Diguanylate cyclases make the bacterial signalling molecule cyclic di-GMP, and the target here is one from Rhodopseudomonas sp., possibly a single domain of it. The binder is a 68-residue minibinder.

Target sequence: MARSRRNGTPVALVAFDLDHFKAINDTGGHATGDRVLQVFAEVCGRILRPGDLIGRIGGEKFAAIMPGSGIEAGYALAERVRKAVAEAGAIVDGSPVNCTVSGGVVASSAPDDDIYALLRQADIGLYRAKSLGRDRIECFGTTNQSHAA

Starting binder sequence: MKYRIEFEQSINDDGNVEAQAWIYEKDSPKLLMLIKLPPGKRFLSDEEKEEYKKQLIELVEKFEKIFQ

Modelled complex:
């Protein structure tokens, strides 16, 4: 979509949602919530690679698009963001906020894929991440048998 | 739509210039998008920034149409 899409060139998409964002606003006020959003964006700026982007799709929800990345690279990058957010969001402006993020990852190399379908698929993974306890990254649609521990 | 675009640039560990663009609603602190630009050997010129702004506006408009 944003980049040239060709047969066999993968793209990964991550739907991120900041965990308990309403509670952060309720406890620390909207200024704290705004700082948390800034912390998230700064983490992404450090971790995303040239050609990657992240865009806001809700008050606390974001979509990252990573041209040239498959599912494993998309998961690894989302996991790096998650870990960095947990670290950077522990203390915000001197207060213990303990902000974390959940994410859903999808990737496709099919030439007929469509961004709306990818977004819905990433949202399913995101919903699963929240259902499993938040502060986690889940991939859409695969039964991942190779790494069940 | 009206946007405010800010560029942030730094020198990375390899000595190359990394740049990223922060796109906001005009008159708002609300971030709409952050995009990582290709690295370069020097900071972006004003002309390069203006060219990037044209491309970034198109990208943000497409992105917003998807999510509305």
């Amino acid at each position: 979509m944003a980049r040239s899409r060709r047969n066999g060139t993968p793209v990964a998409l991550v739907a991120f949602d900041l965990d308990h964002f309403k509670a952060i606003n309720d406890t620390g006020g909207h200024a704290t919530g705004d700082r948390v959003l800034q912390v998230f964006a700064e983490v992404c700026g450090r971790i995303l690679r040239p050609g990657d982007l992240i865009g806001r799709i809700g008050g606390e929800k974001f979509a990252a698009i990573m041209p040239g990345s498959g599912i494993e690279a998309g998961y690894a990058l989302a996991e790096r963001v998650r870990k960095a957010v947990a670290e950077a969001g522990a203390i915000v402006d001197g207060s213990p906020v303990n902000c974390t993020v959940s994410g859903g990852v999808v990737a496709s190399s099919a030439p007929d894929d469509d961004i709306y379908a990818l977004l819905r698929q990433a949202d399913i993974g995101l919903y699963r991440a929240k259902s499993l306890g938040r502060d986690r990254i889940e991939c859409f649609g695969t039964t991942n048998q190779s790494h069940a521990a | 739509m009206k946007y405010r675009i800010e560029f942030e640039q730094s020198i990375n560990d390899d000595g190359n210039v990394e740049a990223q663009a922060w796109i906001y609603e005009k008159d708002s602190p609300k971030l709409l998008m952050l995009i990582k630009l290709p690295p370069g050997k020097r900071f972006l010129s004003d002309e390069e920034k203006e060219e990037y702004k044209k491309q970034l506006i198109e990208l943000v408009e497409k992105f917003e149409k998807i999510f509305q």

The site poses a mixed chemical problem. The target offers the exposed edge of a strand, running from Gly51 to Arg56, whose backbone can hydrogen-bond with a strand from the binder. Around that edge lie greasy patches (Leu53, Ile54 and Ile57; Ile115 and Leu119), a tight spot at Cys44 and Gly45, and charges at Asp34, Glu42, Arg49, Asp52 and Arg56. A binder has to pair with the edge, fill the greasy patches and still satisfy the polar groups.

The starting binder lays its strand 3, Leu32 to Lys36, along the target's edge, and its helix 1 across the greasy patches. In each round below, two changes are made together to the best design so far, called the parent. Nothing here has been tested at the bench: the structures, and every effect on binding, are a model's predictions.

### Round 1: Phe63 and Ile66

What happens when two greasy helix residues are swapped for other greasy ones? The changes are isoleucine in place of Phe63 and methionine in place of Ile66. In the parent, Phe63 packs against the target's Leu53, Gly55 and Ile57, while Ile66 rests on Ile115 and Tyr116.

The pair is predicted to be strongly deleterious, and the parent stays. Met66 keeps both of its partners, but Ile63 holds no steady contact with the target. The likely reason is that isoleucine is too small to replace the phenylalanine ring, though the two changes are not separated.

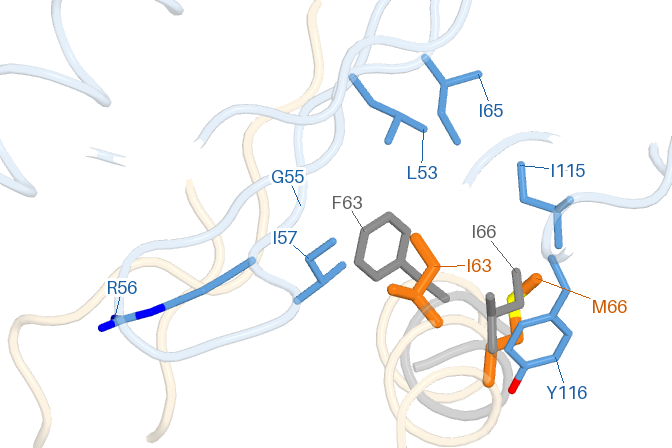
Isoleucine in place of Phe63 and methionine in place of Ile66, near the target's Leu53, Ile57, Ile115 and Tyr116; old side chains are gray, new ones orange and target residues blue. In every panel, a dashed line is a polar contact in that particular model; the description keeps to bonds found in a majority of the models.

### Round 2: Leu31 and Lys36

How much depends on the lysine at the end of strand 3? Here alanine stands in place of Leu31 and histidine in place of Lys36. Leu31, in a loop, only grazes Ala41 and Arg56. Lys36 does far more: its side chain hydrogen-bonds to the backbone of Gly45 and packs along Gly45, Leu48, Arg49 and Pro50, while its own backbone pairs with Gly51 and Asp52.

Predicted affinity is much lower, so the parent is kept. The model finds no placement of this variant that it trusts, leaving no new contacts to read. Histidine is shorter than lysine and usually uncharged, which may cost the Gly45 bond, but that is an inference.

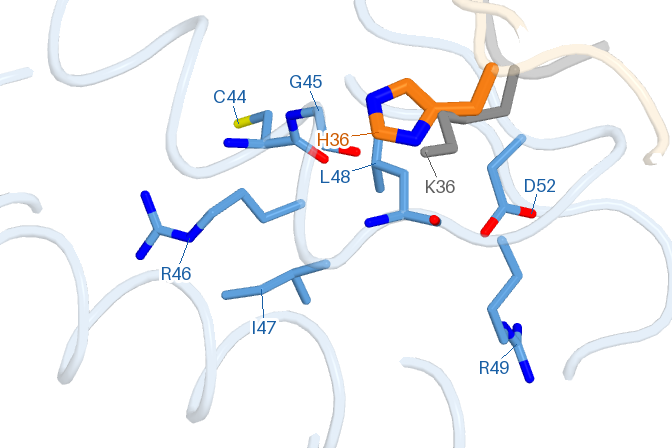
Histidine in place of Lys36, laid onto the parent's pose, near the target's Gly45, Leu48, Arg49 and Asp52.

### Round 3: Leu34 and Phe63

Can the middle of strand 3 carry a much larger side chain? The changes are tryptophan in place of Leu34 and methionine in place of Phe63. Leu34 packs on Cys44 and Ile54 and pairs backbone to backbone with Ile54. Phe63 covers Leu53, Gly55 and Ile57.

The double change underperforms the parent badly in silico and is dropped. Again the model gives no trustworthy pose. Tryptophan may simply be too bulky beside Cys44, but the loss of the phenylalanine ring could matter just as much.

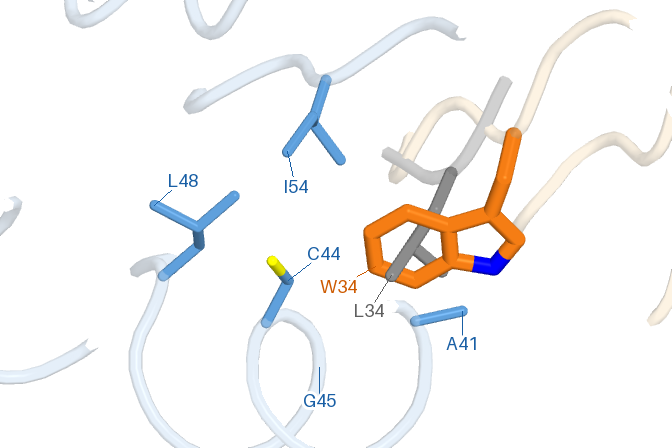
Tryptophan in place of Leu34, near the target's Ala41, Cys44, Gly45 and Ile54.

### Round 4: Lys30 and Ile66

Does the loop before strand 3 need its positive charge? Tyrosine goes in place of Lys30, and valine in place of Ile66. Lys30 packs on Arg56, a residue of like charge; Ile66 sits on Ile115 and Tyr116.

The result is predicted to be neutral, and the parent is unchanged. Both new residues touch the same target residues as the old ones. Valine is only slightly smaller than isoleucine and just as greasy, which probably explains why the helix contact survives.

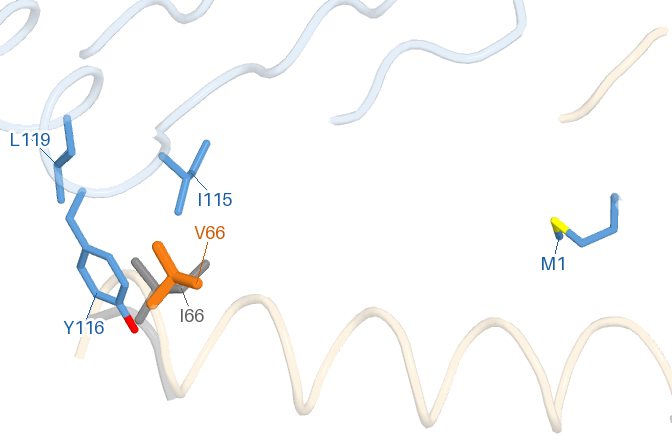
Valine in place of Ile66, near the target's Ile115, Tyr116 and Leu119.

### Round 5: Lys36 and Leu37

What if the charge at position 36 is reversed? Glutamate takes the place of Lys36, and tyrosine that of Leu37. Lys36 still has its side-chain bond to the Gly45 backbone and its packing from Gly45 to Pro50. Leu37, just past the strand, makes only passing contact with Pro50.

A large predicted loss follows, and the parent stays. No confident pose emerges, so the contacts cannot explain it. One plausible factor is that glutamate brings a negative charge close to the target's Asp52.

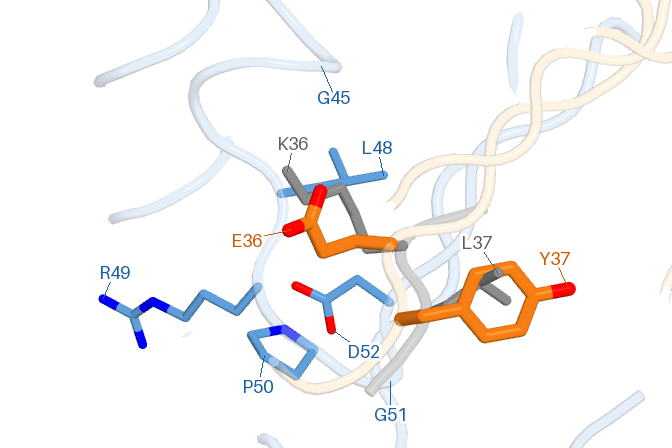
Glutamate in place of Lys36 and tyrosine in place of Leu37, near the target's Gly45, Arg49, Pro50 and Asp52.

### Round 6: Lys30 and Leu31

What does the loop gain or lose if it becomes greasier and stiffer? Valine stands in place of Lys30 and proline in place of Leu31. Lys30 touches only Arg56, and Leu31 has no more than slight contact with Ala41 and Arg56.

This pair is predicted to be beneficial and becomes the new parent. Val30 now packs on Asp34, Leu37 and Arg56, and Pro31 settles on Ala41. Next door, the backbone of Pro29 gains a hydrogen bond to Gln38, while Trp22 gives up its contact with Glu42. A likely reason is that small greasy side chains suit Leu37 and Ala41, though credit belongs to the pair.

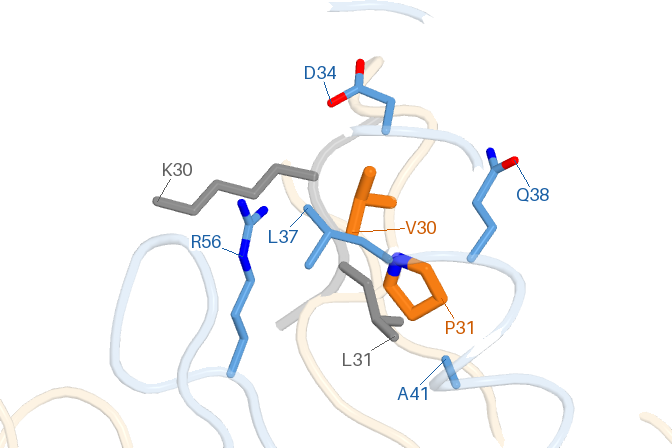
Valine in place of Lys30 and proline in place of Leu31, near the target's Asp34, Leu37, Ala41 and Arg56.

### Round 7: Gln20 and Lys36

Can a neutral polar residue do the lysine's job? Asparagine goes in place of Gln20, on strand 2, and glutamine in place of Lys36. Gln20 makes only fleeting contact with Gly45. Lys36 bonds to the Gly45 backbone and packs on Leu48, Arg49, Pro50 and Asp52.

The variant is predicted to be deleterious, and the parent holds. Asn20 now hydrogen-bonds to the Gly45 backbone, but Gln36 bonds to the backbone of Arg49 instead and loses its packing on Leu48 and Asp52. Glutamine is shorter and uncharged, which may be why it falls short, although the pairing hides each change's share.

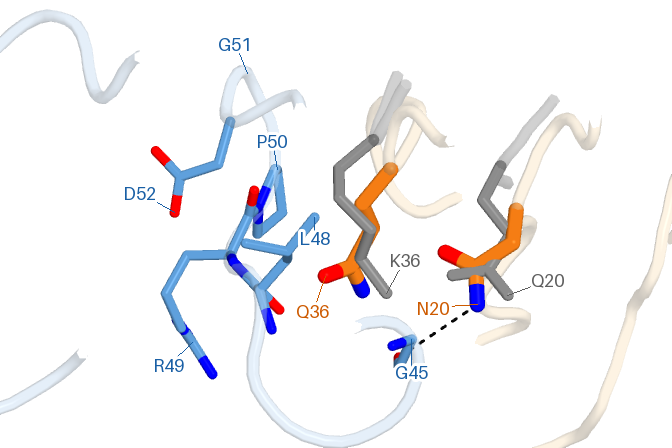
Asparagine in place of Gln20 and glutamine in place of Lys36, near the target's Gly45, Leu48, Arg49 and Asp52.

### Round 8: Leu34 and Pro38

Is a flat aromatic ring acceptable at position 34? The changes are phenylalanine in place of Leu34 and lysine in place of Pro38. Leu34 packs on Cys44 and Ile54; Pro38, in a loop, lightly meets Pro50.

Predicted affinity is far lower, and the parent remains. Phe34 keeps its backbone pairing with Ile54 and packs on Gly45, Leu48 and Ile54, but no longer on Cys44. Nearby, Met33 loses Leu53 and Lys36 loses Asp52. The ring's extra size may disturb the strand; Lys38, whose contact is as slight as the proline's, cannot be ruled out.

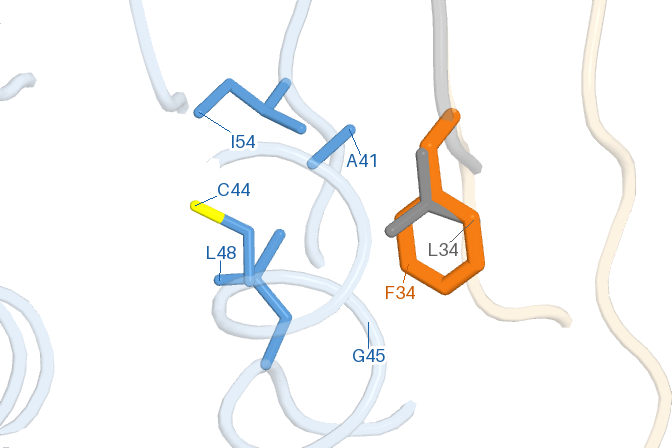
Phenylalanine in place of Leu34, near the target's Cys44, Gly45, Leu48 and Ile54.

### Round 9: Val30 and Ile66

How does the helix fare with a charge on its greasy face? Tyrosine replaces Val30, and arginine replaces Ile66. Val30 packs on Asp34, Leu37 and Arg56; Ile66 lies on Ile115 and Tyr116.

The pair is predicted to be highly deleterious, so the parent stands. The model offers no reliable pose. Tyrosine at position 30 was neutral against lysine in an earlier round, which casts more suspicion on Arg66, a charged residue facing Ile115. That remains an inference, because the parent was different then.

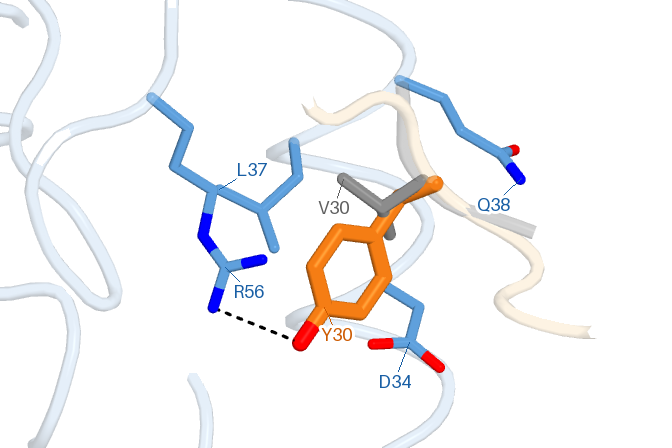
Tyrosine in place of Val30, near the target's Asp34, Leu37, Gln38 and Arg56.

### Round 10: Gln20 and Pro39

What does asparagine at position 20 do when Lys36 is left alone? It replaces Gln20 again, this time alongside isoleucine in place of Pro39. Gln20 has only a weak contact with Gly45, and Pro39, in a loop, packs on Pro50.

The combination outperforms the parent in silico and replaces it. Asn20 hydrogen-bonds to the Gly45 backbone, Ile39 still packs on Pro50, and Trp22 also reaches Gly45. The new polar bond is a reasonable source of the gain, but Ile39 may contribute too.

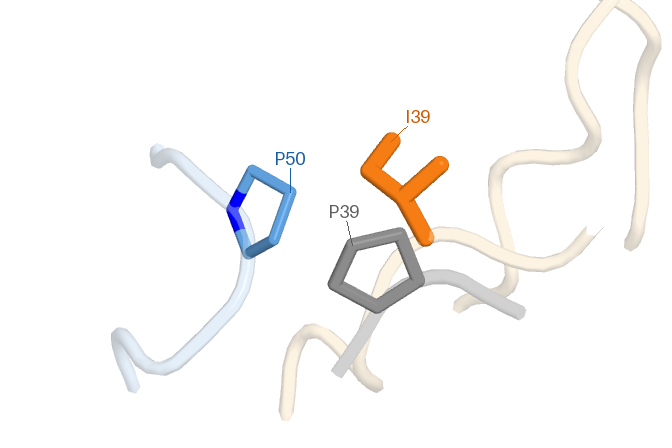
Isoleucine in place of Pro39, near the target's Pro50.

### Round 11: Leu32 and Ile66

Does it matter which side chain starts strand 3? Lysine takes the place of Leu32, and valine that of Ile66. Leu32 meets the target only through its backbone, paired with Arg56. Ile66 packs on Ile115 and Tyr116.

No real change is predicted, and the parent is kept. Lys32 preserves the backbone pairing and adds a side-chain hydrogen bond to the Arg56 backbone, while Val66 keeps both old partners. Any benefit of the extra bond may be offset by placing lysine near the positively charged Arg56.

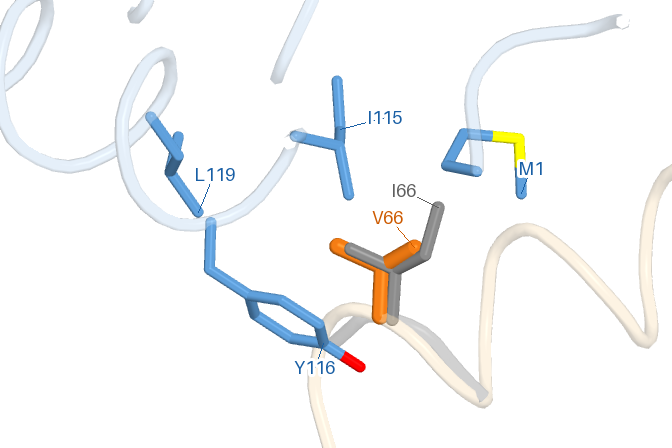
Valine in place of Ile66, near the target's Ile115, Tyr116 and Leu119.

### Round 12: Leu32 and Leu34

What if two strand leucines become branched residues? Isoleucine stands in place of Leu32 and valine in place of Leu34. Leu32 pairs through its backbone with Arg56; Leu34 pairs with Ile54 and packs on Cys44 and Ile54.

The model predicts a neutral effect, and the parent carries on. Both backbone pairings survive. Val34 trades Cys44 for Leu48, Trp22 picks up Glu42, and Phe63 picks up Ile65. Valine is small and greasy, so it probably fits here without strain.

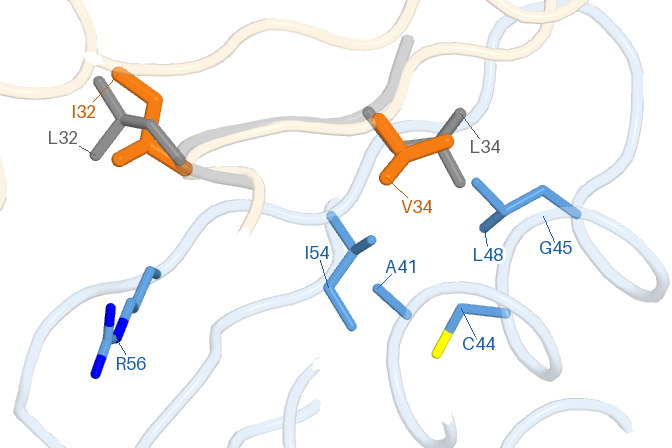
Isoleucine in place of Leu32 and valine in place of Leu34, near the target's Cys44, Leu48, Ile54 and Arg56.

### Round 13: Glu64 and Ile66

Can the helix face take a small, partly polar residue? Threonine goes in place of Ile66, with valine in place of Glu64. Glu64 has no steady contact with the target, whereas Ile66 packs on Ile115 and Tyr116.

A predicted gain makes this the new parent. Yet the contacts do not explain it: Val64 still touches nothing steadily, and Thr66 packs on the same two residues as before. Nor can the gain be assigned to either change.

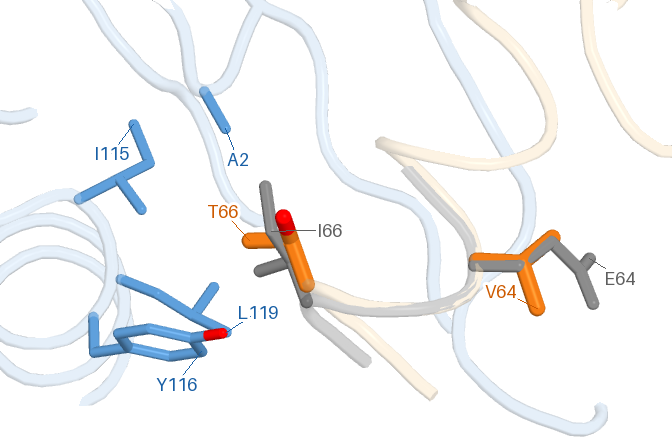
Valine in place of Glu64 and threonine in place of Ile66, near the target's Ile115, Tyr116 and Leu119.

### Round 14: Leu34 and Lys36

Can tyrosine's long side chain stand in for lysine's? It replaces Lys36, while isoleucine replaces Leu34. Leu34 packs on Cys44, Gly45 and Ile54. Lys36 bonds to the Gly45 backbone and packs on Leu48, Arg49 and Pro50.

This variant is predicted to be far weaker, and the parent stays. Tyr36 retains the packing and the backbone pairing but loses the side-chain bond to Gly45. Ile34 shifts to Ala41 and Ile54, leaving Cys44 and Gly45. The missing bond is the likelier culprit, since another branched residue, valine, was tolerated at position 34.

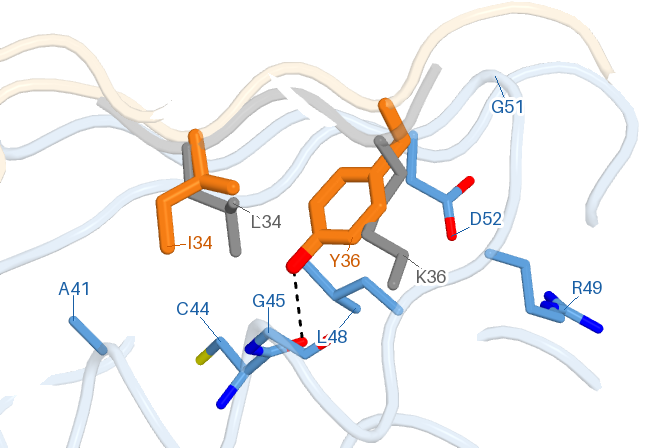
Isoleucine in place of Leu34 and tyrosine in place of Lys36, near the target's Cys44, Gly45, Arg49 and Asp52.

### Round 15: Trp22 and Val30

Are polar bonds at position 30 worth more than greasy packing? Histidine takes the place of Val30, and isoleucine that of Trp22. Trp22, on strand 2, packs on Ala41; Val30 packs on Asp34 and Leu37.

The double change is predicted to be deleterious and goes no further. His30 gains hydrogen bonds to Asp34 and Arg56 and keeps its packing, but Ile22 has no steady contact, and Leu34 loses both Cys44 and Ile54. Isoleucine is probably too small to cover what tryptophan covered.

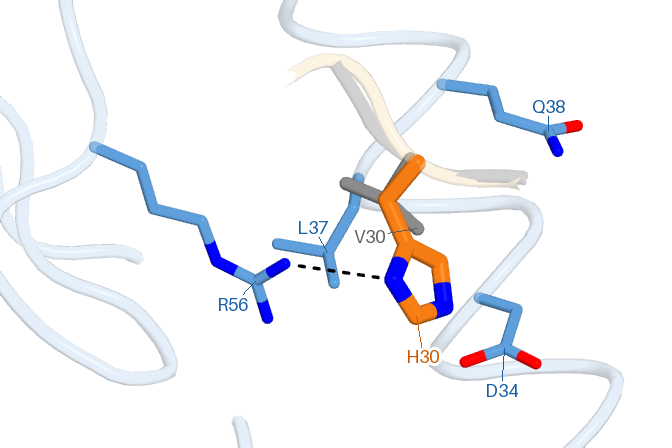
Histidine in place of Val30, near the target's Asp34, Leu37, Gln38 and Arg56.

### Round 16: Val30 and Pro31

Which matters more to an acid at position 30, the target's Arg56 or its Asp34? Aspartate stands in place of Val30, and tyrosine in place of Pro31. Val30 packs on Asp34 and Leu37, and Pro31 on Ala41.

The outcome is a large predicted loss, so the parent survives. Asp30 forms a salt bridge with Arg56 but sits close to the like-charged Asp34. Tyr31 packs on Ala41 and Phe62, yet Pro29 loses its backbone bond to Gln38 and Ile39 loses Pro50. Repulsion from Asp34 may contribute; the bulk of Tyr31 may as well.

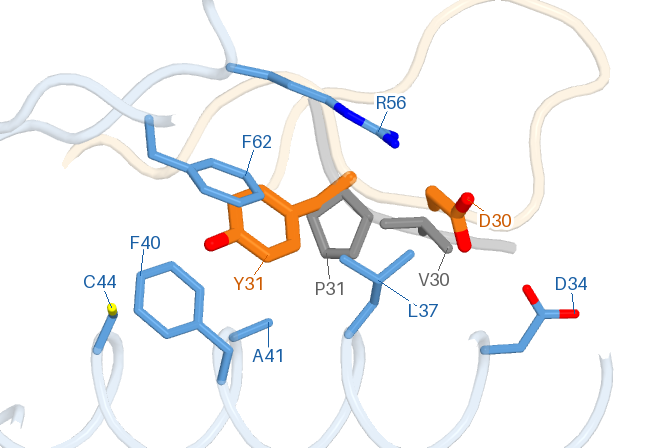
Aspartate in place of Val30 and tyrosine in place of Pro31, near the target's Asp34, Ala41, Arg56 and Phe62.

### Round 17: Glu18 and Pro29

Does the loop's bond to Gln38 depend on proline? Lysine replaces Pro29, and aspartate replaces Glu18. Pro29 hydrogen-bonds to Gln38 through its backbone, while Glu18, on strand 2, has no steady contact.

The changes are predicted to be neutral, and the parent is retained. Lys29 makes the same backbone bond, as might be expected when the side chain is not involved. Asp18 still touches nothing steadily, and Phe63 gains Ala63.

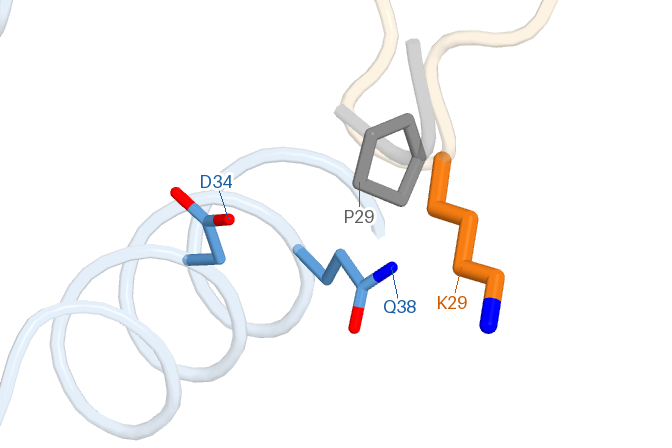
Lysine in place of Pro29, near the target's Asp34 and Gln38.

### The final design

The best design is the parent from round 13. It carries Asn20, Val30, Pro31, Ile39, Val64 and Thr66, and its predicted affinity is far higher than the start's.

Final binder sequence: MKYRIEFEQSINDDGNVEANAWIYEKDSPVPLMLIKLPIGKRFLSDEEKEEYKKQLIELVEKFVKTFQ

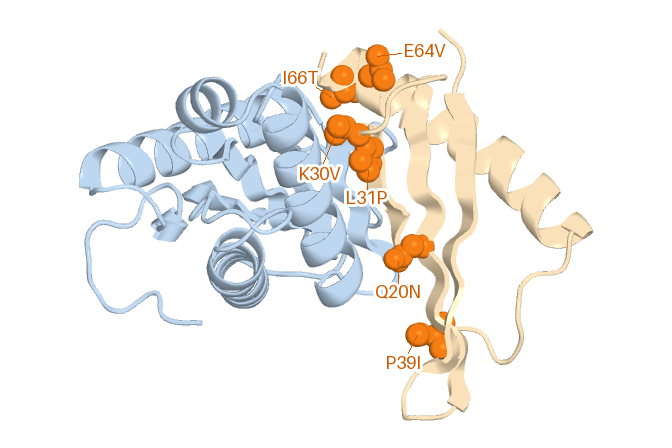
The whole final complex, with the target in pale blue, the binder in pale orange and the side chains that differ from the start as orange spheres.

### What this target wants from a binder

The predictions favor a strand paired with the target's edge from Gly51 to Arg56. At its end, position 36 wants lysine: histidine, glutamate, glutamine and tyrosine all lose there, each alongside another change. In the middle, position 34 wants a modest greasy residue. Leucine serves, valine is tolerated, and the variants with tryptophan or phenylalanine fare badly. Position 32 is forgiving, since its backbone does the main work.

On the helix, keep phenylalanine at position 63; both replacements come with large losses, though never alone. Position 66 accepts isoleucine, valine or threonine against Ile115 and Tyr116, while arginine appears in a poor pair.

In the loop, valine at 30 with proline at 31 suits Leu37 and Ala41. Be wary of an acid near Asp34. Tryptophan at 22 looks worth keeping, and asparagine at 20 can bond to Gly45, but it does not rescue a design that has lost Lys36.

Above all, count contacts with caution: several losing variants gain new ones, and one winning pair shows none.